The binder, an antibody Fv, was modelled on a face of the target built from strands and their adjoining loops, where basic residues border an aromatic and aliphatic patch and an acidic residue lies to one side. The target was a TfoX/Sxy family protein from Bacteria, possibly a single domain of it. Structures and outcomes alike were computed as estimates of interface quality, and none has been tested in the laboratory.

Target sequence: MNDLLAGLPALTHRRMFGAYGLYSAGRFFAIIDDGTLYLKADEALKEEFKEAGSIVFSYPMKDGEVATLNYWSLPEEALEDHELAKVWALKSIAIANPPKKR

Starting binder, heavy chain (HC) and light chain (LC): VH: QVQLQESGPGLVKPSETLSLTCTVSGYSISDGYVWGWIRQPPGKGLEWIGSIYKSESTNYNPSLKTRVTISVDTSKNQFSLKLSSVTAADTAVYYCARWDVDEIDDHYFFSNEDVIWGQGTMVTVSS VL: QSALTQPPSASGSPGQSVTISCTGTSSDVRLLNSVSWYQQHPGKAPKLMIYEVDLRSSGVPDRFSGSKSGNTASLTVSGLQAEDEADYYCSSYGFSGEMVFGGGTKLTVL

The two are predicted to dock like this:
């Protein structure tokens, strides 16, 4: 995973909710859960992910319901293609919210 | 340094409302942390009661939800617990606590990396 | 009702290792991915020892370690010392924001 995203600006990570959250220059743009990279989307980018065969990040709620976050798995074609993976990641970084000040 | 201190009556009569306050010092309660309450009956385990985020987002233990209110008073830098219709089963040490938060867009999740507990206060429910 | 089950007691002799288990009792498989462990001496508030399964809280010696396998998280205390005699609780929370504690394990140093 680190090799796949090498060269992204100011890449950092944090252990959270049993997964890893990824930040670029303080902007949260991705989740790594059980070895799968999920990238932040907006309404437009979501359609690009869907066309590429990506799946949405989902999690169970207390009552057995399934909820989602608008984060989509890295397309399979990019799993062994560093340059393509960077293209997808940079799209997600571009729409990521600015860092919250503490 | 951040400190949390519980205060309130140590004795509450059955059917009345248990009311506790947690005073926060060394930090502003209005910042982006989760504030909550845990209790421990004598000789028994820990039970999460509930929490509040940004004075508005409450989350309560389903087994207590109908009886619990957690609120924030930012002007006094305090947050509170009210537990209604108490019985002897509500006798416990009550702790207030602060958890960090991981925010993802418009969602938030507890972070246990930096947890601060009060010292606890014993509340007995008895006639 | 707790979704995390712990043995009520565990014991070991000074210098030995002991492992305390925490088993998930719900269908939420991610519950054990964010397990924390608390140590509590009598009359004191719980102290965070381990979070996110295997990360040590600041100031906690490395003889305390956490792990997970399948639906069971574990706290291992090696090089047991008398002061390790305490109650130990596992805890976690799900994406719905509800926190849960295990029933607790009394660790006795023989």
């Amino acid at each position: 995973m680190n090799d796949l995203l090498a060269g992204l600006p100011a890449l950092t990570h944090r252990r959270m909710f049993g997964a890893y959250g990824l930040y670029s220059a303080g902007r949260f743009f991705a989740i790594i859960d059980d070895g799968t990279l999920y990238l932040k989307a907006d309404e437009a980018l979501k359609e690009e992910f869907k066309e590429a065969g990506s799946i949405v990040f989902s999690y169970p709620m207390k009552d057995g319901e399934v909820a989602t976050l608008n984060y989509w798995s890295l397309p399979e074609e990019a799993l062994e293609d560093h340059e393509l993976a960077k293209v997808w990641a940079l799209k997600s970084i571009a729409i990521a919210n600015p860092p919250k000040k503490r | 340094q951040v400190q949390l201190q519980e205060s309130g009556p140590g004795l509450v009569k059955p059917s009345e409302t248990l009311s506790l306050t947690c005073t926060v010092s060394g930090y502003s309660i209005s910042d982006g942390y989760v504030w909550g309450w845990i209790r421990q009956p004598p000789g028994k385990g820990l039970e999460w009661i509930g929490s509040i985020y940004k004075s508005e987002s409450t989350n309560y233990n389903p087994s207590l939800k109908t009886r619990v209110t957690i609120s924030v008073d930012t002007s006094k830098n305090q947050f509170s617990l009210k537990l209604s219709s108490v019985t002897a089963a509500d006798t416990a040490v009550y702790y207030c606590a602060r958890w960090d938060v991981d925010e993802i867009d418009d969602h938030y999740f507890f972070s246990n990396e930096d947890v601060i507990w009060g010292q606890g206060t014993m509340v007995t429910v008895s006639s | 009702q707790s979704a995390l089950t712990q043995p009520p007691s565990a014991s070991g002799s000074p210098g030995q290792s002991v492992t305390i288990s925490c088993t998930g009792t719900s269908s939420d498989v991610r519950l054990l991915n964010s397990v924390s462990w608390y140590q509590q001496h009598p009359g004191k508030a719980p102290k965070l020892m381990i979070y996110e399964v295997d990360l040590r809280s600041s100031g906690v010696p490395d003889r305390f370690s956490g792990s997970k396998s399948g639906n069971t998280a574990s706290l291992t205390v090696s090089g047991l010392q008398a002061e390790d005699e305490a109650d130990y609780y596992c805890s976690s929370y799900g994406f719905s924001g509800e926190m849960v504690f295990g029933g607790g394990t009394k660790l006795t140093v023989l």

Binder residues carry the prefix HC or LC and are numbered sequentially along each chain. In the starting model, CDR-H3 supplied most of the heavy-chain contacts. HC Asp102 and HC Glu113 formed salt bridges with target Arg14, HC Asp105 with target Lys40, and HC Glu103 with target Lys100. Between these acids, HC Ile104 packed on target Phe17, Phe28 and Tyr71, and HC Phe109 on Phe17. On the light chain, LC Glu52 and LC Leu55 met target Arg15, LC Arg30 paired with target Asp33, and LC Phe95 packed on target Phe17, Phe57 and Tyr59. Each round below was compared with the best design up to that point, called the baseline.

## Round 1: HC E103W, LC D28L, LC E52N

With HC E103W, LC D28L and LC E52N introduced together, predicted affinity fell sharply, and the baseline stood. HC Glu103 had paired with target Lys100, LC Asp28 had only grazed target Pro60, and LC Glu52 had bonded to target Arg15 and to the backbone of Phe17 and Gly18. The mutant gave no dependable model, so its new contacts could not be read. Three acids were removed beside a largely basic surface, which may have contributed, but the mutations were not separated.

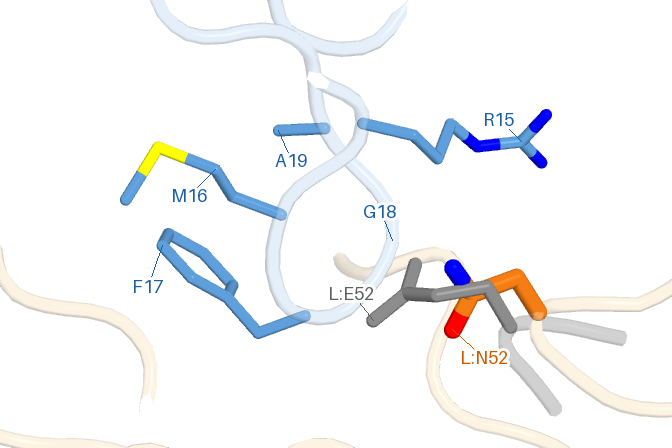
LC E52N with target Arg15, Met16, Phe17, Gly18 and Ala19; the old side chain is gray, the new one orange and the target's residues blue. These views use one predicted model apiece and draw its polar contacts as dashes; the text goes by what most predictions agree on, which may be fewer bonds.

## Round 2: HC G32Q, LC N33K

HC G32Q in CDR-H1 and LC N33K in CDR-L1 were combined, and predicted affinity rose; both became part of the baseline. HC Gly32 had made a backbone hydrogen bond to target Arg102, whereas HC Gln32 only brushed that residue. LC Asn33 had packed on target Gly18. LC Lys33 kept that contact and added salt bridges with target Asp33 and Asp34, while LC Arg30 gave up its own bridge to Asp33. The likely benefit was a positive charge facing two acids, although the pair was not tested apart.

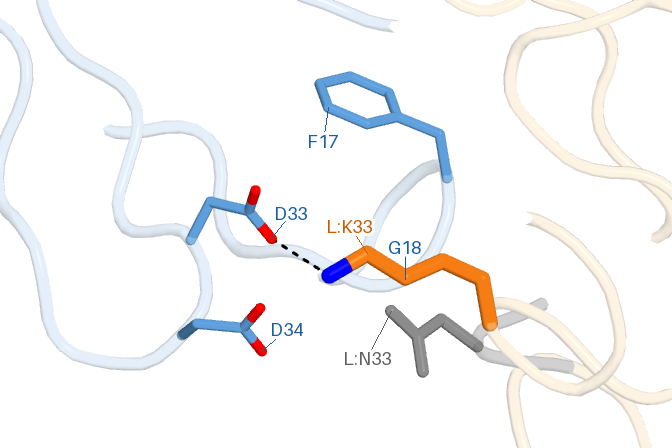
LC N33K with target Phe17, Gly18, Asp33 and Asp34.

## Round 3: LC R30M, LC K33Y, LC S34H

Three CDR-L1 mutations, LC R30M, LC K33Y and LC S34H, were made at once. Predicted affinity fell, and the baseline was retained. LC Met30 moved from target Pro60 and Lys62 to Phe17 and Tyr59, LC Tyr33 packed on Phe17, and LC His34 stayed on Phe17 as the serine had. The whole binder also shifted in the model, and HC Glu103 lost target Lys100. Uncharged LC Tyr33 could not replace the lysine's salt bridges with Asp33 and Asp34, a plausible part of the loss.

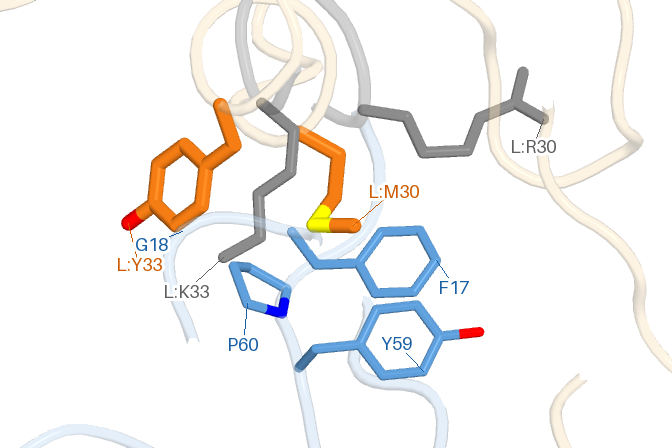
LC K33Y and LC R30M with target Phe17, Gly18, Tyr59 and Pro60, the old binder laid onto the new pose.

## Round 4: LC Y93L, LC S96A

LC Y93L and LC S96A, both in CDR-L3, left predicted affinity essentially unchanged, and the baseline stayed in place. Neither original residue had a steady target contact. LC Leu93 gained none, while LC Ala96 packed on target Lys62. Nearby, LC Phe95 exchanged target Phe57 for Pro60. Such modest changes fit the flat result.

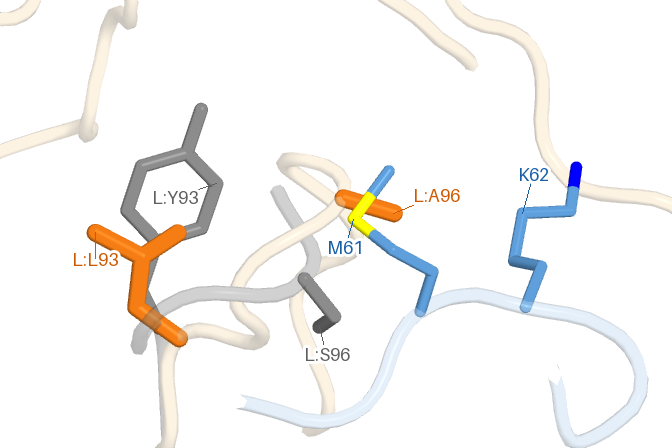
LC S96A and LC Y93L with target Met61 and Lys62.

## Round 5: HC I104L

The single mutation HC I104L, in the middle of CDR-H3, produced no real change in predicted affinity and was not carried forward. HC Ile104 had packed on target Met16, Phe17, Phe28 and Tyr71. HC Leu104 released Met16 but reached Ile31 and Leu69. Isoleucine and leucine are similar in size and equally nonpolar, which probably explains why either served this greasy pocket.

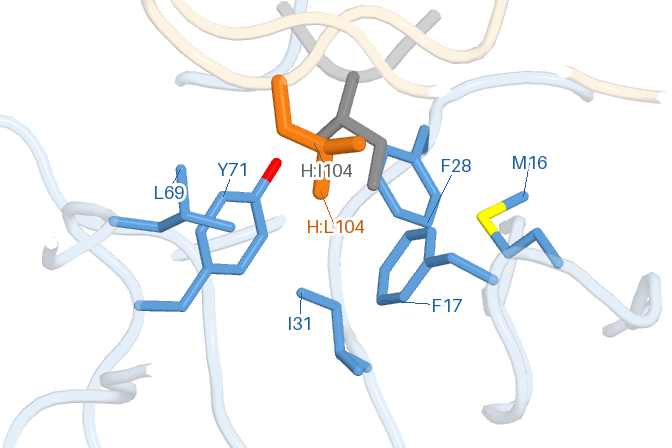
HC I104L with target Met16, Phe17, Phe28, Ile31, Leu69 and Tyr71.

## Round 6: LC R30N

LC R30N was tested alone, and predicted affinity held level; the baseline kept its arginine. LC Arg30 had packed on target Pro60 and Lys62, while the shorter LC Asn30 only skimmed Pro60. LC Ser96 picked up Lys62, but LC Lys33 lost its bridge to target Asp34. The arginine had no salt bridge in the baseline, so its charge was perhaps of little value here.

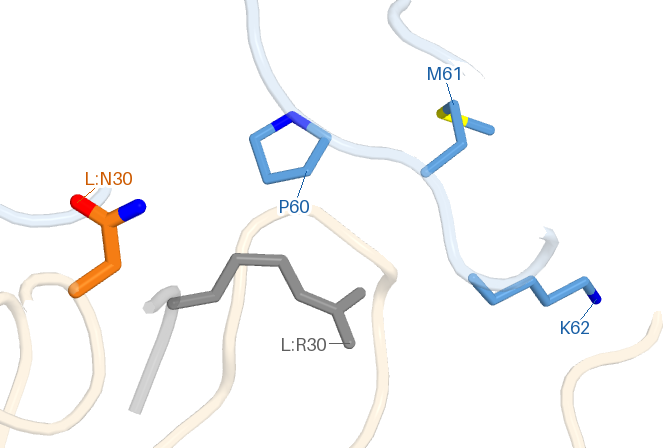
LC R30N with target Pro60, Met61 and Lys62.

## Round 7: HC F109V, LC E52N

HC F109V in CDR-H3 was paired with LC E52N in CDR-L2. Predicted affinity fell, and neither mutation was kept. HC Phe109 had covered target Phe17, Tyr59 and Leu69, but HC Val109 touched only Phe17. LC Asn52 still packed on target Arg15 and Met16 and bonded to the backbone of Phe17 and Gly18, yet the backbone hydrogen bond to Arg15 was gone. The smaller valine covered less of the nonpolar patch, which may account for some of the drop.

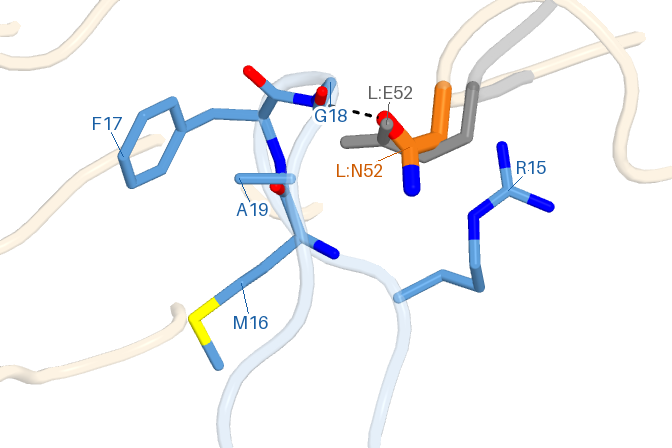
LC E52N with target Arg15, Met16, Phe17, Gly18 and Ala19.

## Round 8: HC N59S

HC N59S, in CDR-H2, made no appreciable difference to predicted affinity, so the baseline remained. Neither the asparagine nor the serine had a steady target contact. Elsewhere, HC Glu103 stopped packing on target Lys100 and LC Lys33 lost its bridge to Asp34. Exchanging one small polar side chain for another away from the interface would be expected to matter little.

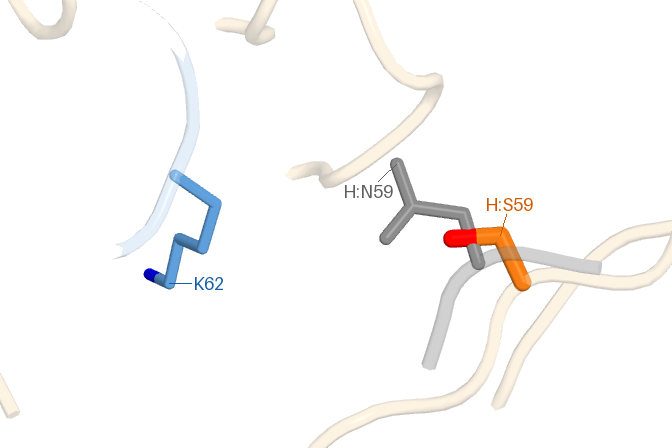
HC N59S with target Lys62, the nearest residue drawn.

## Round 9: LC K33R

LC K33R returned to the CDR-L1 position facing the target's acids. Predicted affinity was about the same, and the lysine was retained. LC Arg33 kept the salt bridge with target Asp33 and gained a side-chain hydrogen bond to the backbone of Phe17, but gave up Gly18 and the bridge to Asp34. Both side chains are positively charged, the probable reason they performed alike.

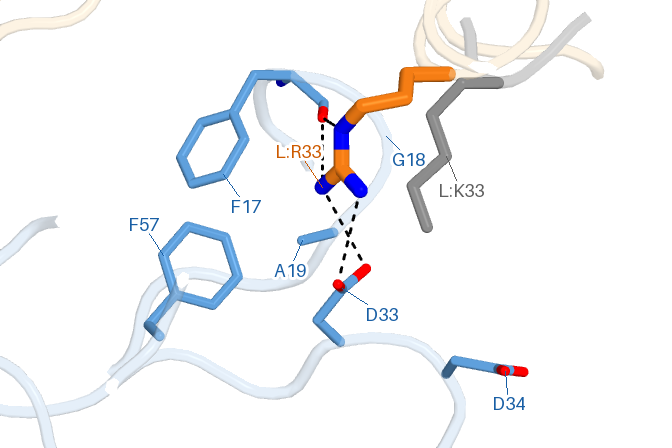
LC K33R with target Phe17, Gly18, Ala19, Asp33, Asp34 and Phe57.

## Round 10: HC F109I, LC L55R

Together, HC F109I and LC L55R caused predicted affinity to fall, and the baseline was unchanged. HC Ile109 packed on target Met16 and Phe17 but no longer on Tyr59 or Leu69, which the phenylalanine had covered. In CDR-L2, LC Arg55 still packed on target Arg15, now with two positive charges close together. That repulsion may have hurt, though the loss of aromatic cover at HC 109 could equally have done so.

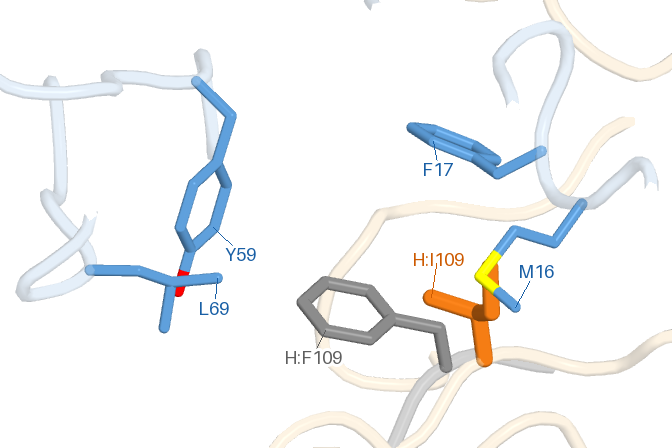
HC F109I with target Met16, Phe17, Tyr59 and Leu69.

## Round 11: HC N112E, LC F95S, LC S96A

HC N112E was combined with LC F95S and LC S96A, and predicted affinity rose; all three entered the baseline. HC 112 had no steady target contact before or after. LC Phe95 gave up target Phe17, Phe57 and Tyr59, and LC Ser95 packed on Met61 instead. LC Ala96 settled on Lys62. In CDR-H3, HC His107 gained a hydrogen bond to target Tyr59, HC Asp105 bonded to the backbone of Asn70, and HC Ile104 reached Leu69. These gains may have outweighed the lost aromatic packing, but no single mutation can be credited.

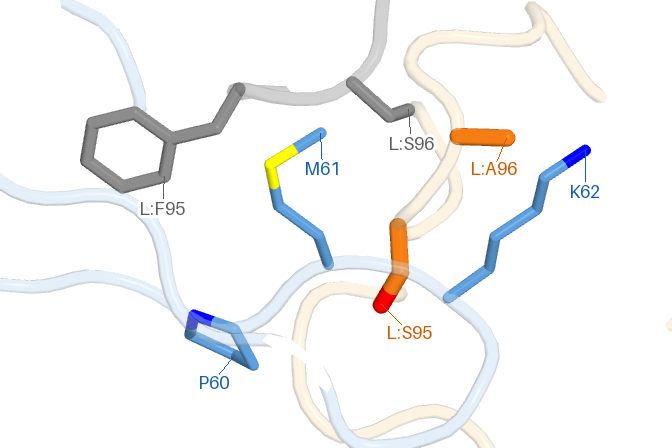
LC F95S and LC S96A with target Pro60, Met61 and Lys62, the old binder laid onto the new pose.

## Round 12: LC V29P

LC V29P was a lone change in CDR-L1. Predicted affinity rose, and the proline joined the baseline. Valine and proline alike packed on target Pro60, and no other contact changed. The benefit therefore belongs to this mutation, but the contacts do not explain it.

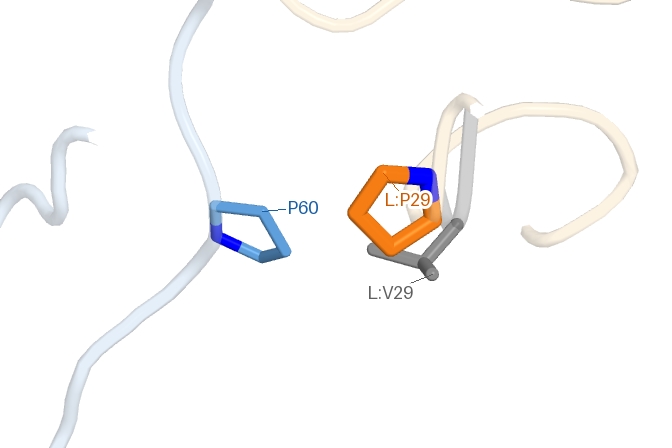
LC V29P with target Pro60.

## Round 13: LC L55E, LC E98I

After LC L55E and LC E98I were made together, predicted affinity fell sharply, and the baseline was preserved. LC Glu55 kept its packing on target Arg15 and even added a salt bridge. LC 98 had no steady target contact with either side chain, and LC Arg30 lost target Tyr59. The contacts do not account for so large a drop, and which mutation caused it remains open.

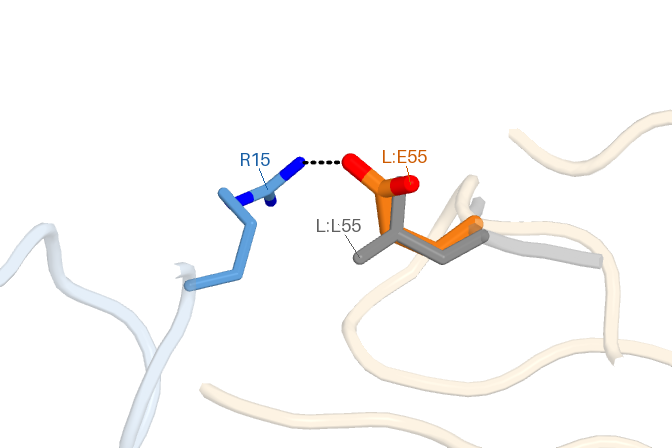
LC L55E with target Arg15.

## Round 14: LC D28N

LC D28N, tested by itself, removed a negative charge from CDR-L1. Predicted affinity fell, and the aspartate stayed. Neither side chain had a steady target contact, but the neighbouring LC Pro29 lost its packing on target Pro60. The effect was probably indirect, acting through the loop.

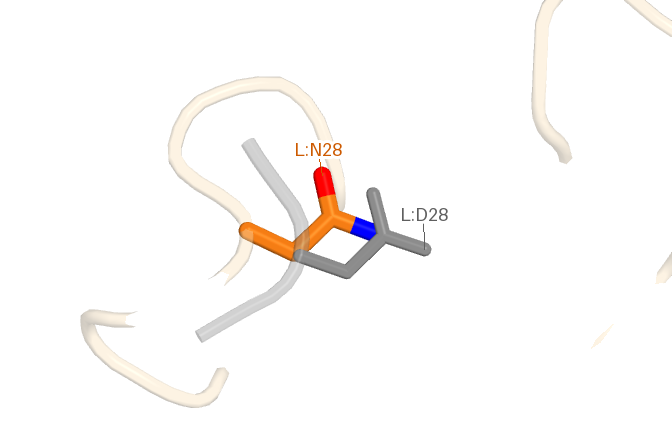
LC D28N, with no target residue close enough to be drawn.

## Round 15: HC K54N, HC D106G

HC K54N in CDR-H2 and HC D106G in CDR-H3 were joined in one design, whose predicted affinity fell sharply; the baseline was not altered. Neither position had touched the target steadily. Even so, HC Asp105 lost its salt bridge with target Lys40, HC His107 left Tyr59, and LC Arg30 left Pro60. HC Asp100 gained a bridge to Arg14 and HC Gln32 new contacts with Lys100. Losing the charge pair at Lys40 may have been costly, but the two mutations were not separated.

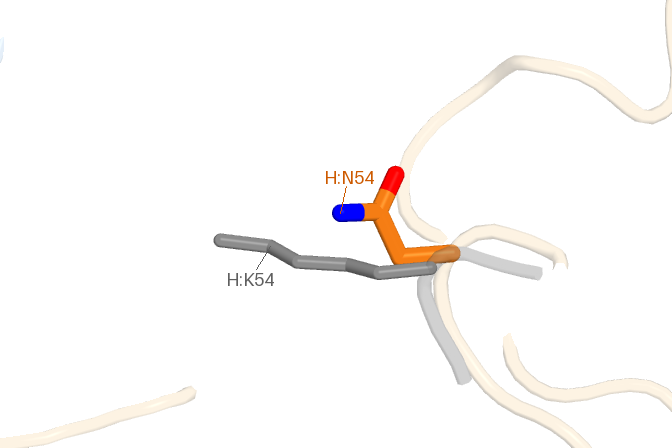
HC K54N, the old binder laid onto the new pose, with no target residue close enough to be drawn.

## Round 16: LC P29Y, LC E52D, LC S95W

LC P29Y, LC E52D and LC S95W were introduced as a set, and predicted affinity fell sharply, leaving the baseline as it was. LC Tyr29 lost target Pro60. LC Asp52 gained a salt bridge with Arg15 but lost Met16 and the backbone of Phe17. LC Trp95 packed on Phe17, Phe57 and Tyr59, while HC His107 and HC Phe109 both lost Tyr59 and HC Glu113 lost Arg14. The bulky tryptophan may have displaced CDR-H3 contacts, though the set leaves this unproven.

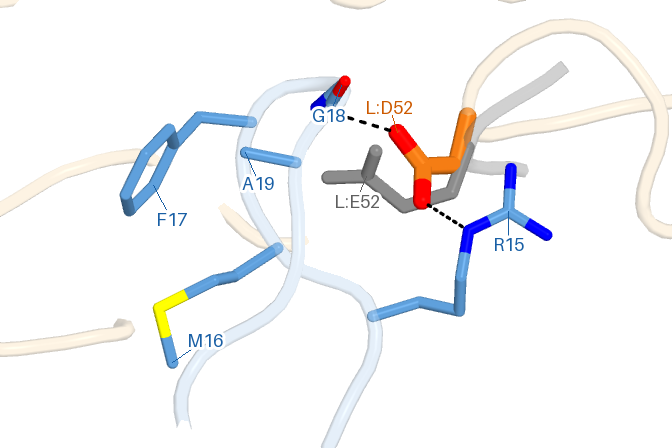
LC E52D with target Arg15, Met16, Phe17, Gly18 and Ala19.

## Final design and what the target favored

The best design was the baseline set in round 12, carrying HC G32Q, HC N112E, LC V29P, LC N33K, LC F95S and LC S96A. Its predicted affinity was far above that of the start, although the model was only moderately confident of the interface.

Final binder, HC and LC: VH: QVQLQESGPGLVKPSETLSLTCTVSGYSISDQYVWGWIRQPPGKGLEWIGSIYKSESTNYNPSLKTRVTISVDTSKNQFSLKLSSVTAADTAVYYCARWDVDEIDDHYFFSEEDVIWGQGTMVTVSS VL: QSALTQPPSASGSPGQSVTISCTGTSSDPRLLKSVSWYQQHPGKAPKLMIYEVDLRSSGVPDRFSGSKSGNTASLTVSGLQAEDEADYYCSSYGSAGEMVFGGGTKLTVL

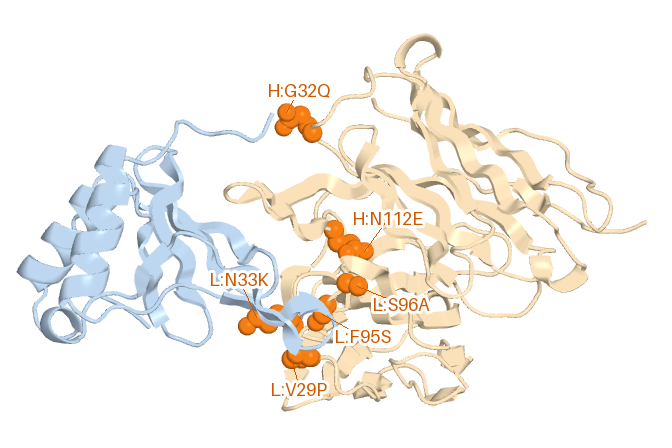
The whole final complex, target pale blue and binder pale orange, with the side chains that differ from the start as orange spheres.

The predictions favored acids in CDR-H3 opposite the target's basic residues: HC Asp102 and HC Glu113 at Arg14, and HC Asp105 at Lys40. These three were never mutated, so their value is inferred from contacts. The bond between HC Glu103 and Lys100 seemed dispensable, since designs without it held level or improved.

Between those charges, HC 104 needed a branched aliphatic side chain, with isoleucine and leucine equivalent. HC 109 appeared to want phenylalanine, as valine and isoleucine both covered less and both appeared in weaker designs, each beside a second mutation.

On the light chain, LC 33 suited a positive charge facing Asp33 and Asp34, and lysine and arginine did equally well. LC 29 favored proline over valine, and LC 28 favored aspartate over asparagine, both shown by single mutations. LC Glu52 and LC Leu55 at Arg15 were best left alone: every replacement tried accompanied a fall, though always alongside other mutations. At LC 95, serine appeared in the improved design and bulky tryptophan in a much weaker one, again in combinations.

The predictions advise against placing another positive charge by Arg15, shrinking HC 109, or judging a mutation by its new salt bridge alone. They also caution that positions without target contact, such as LC 28, can still matter.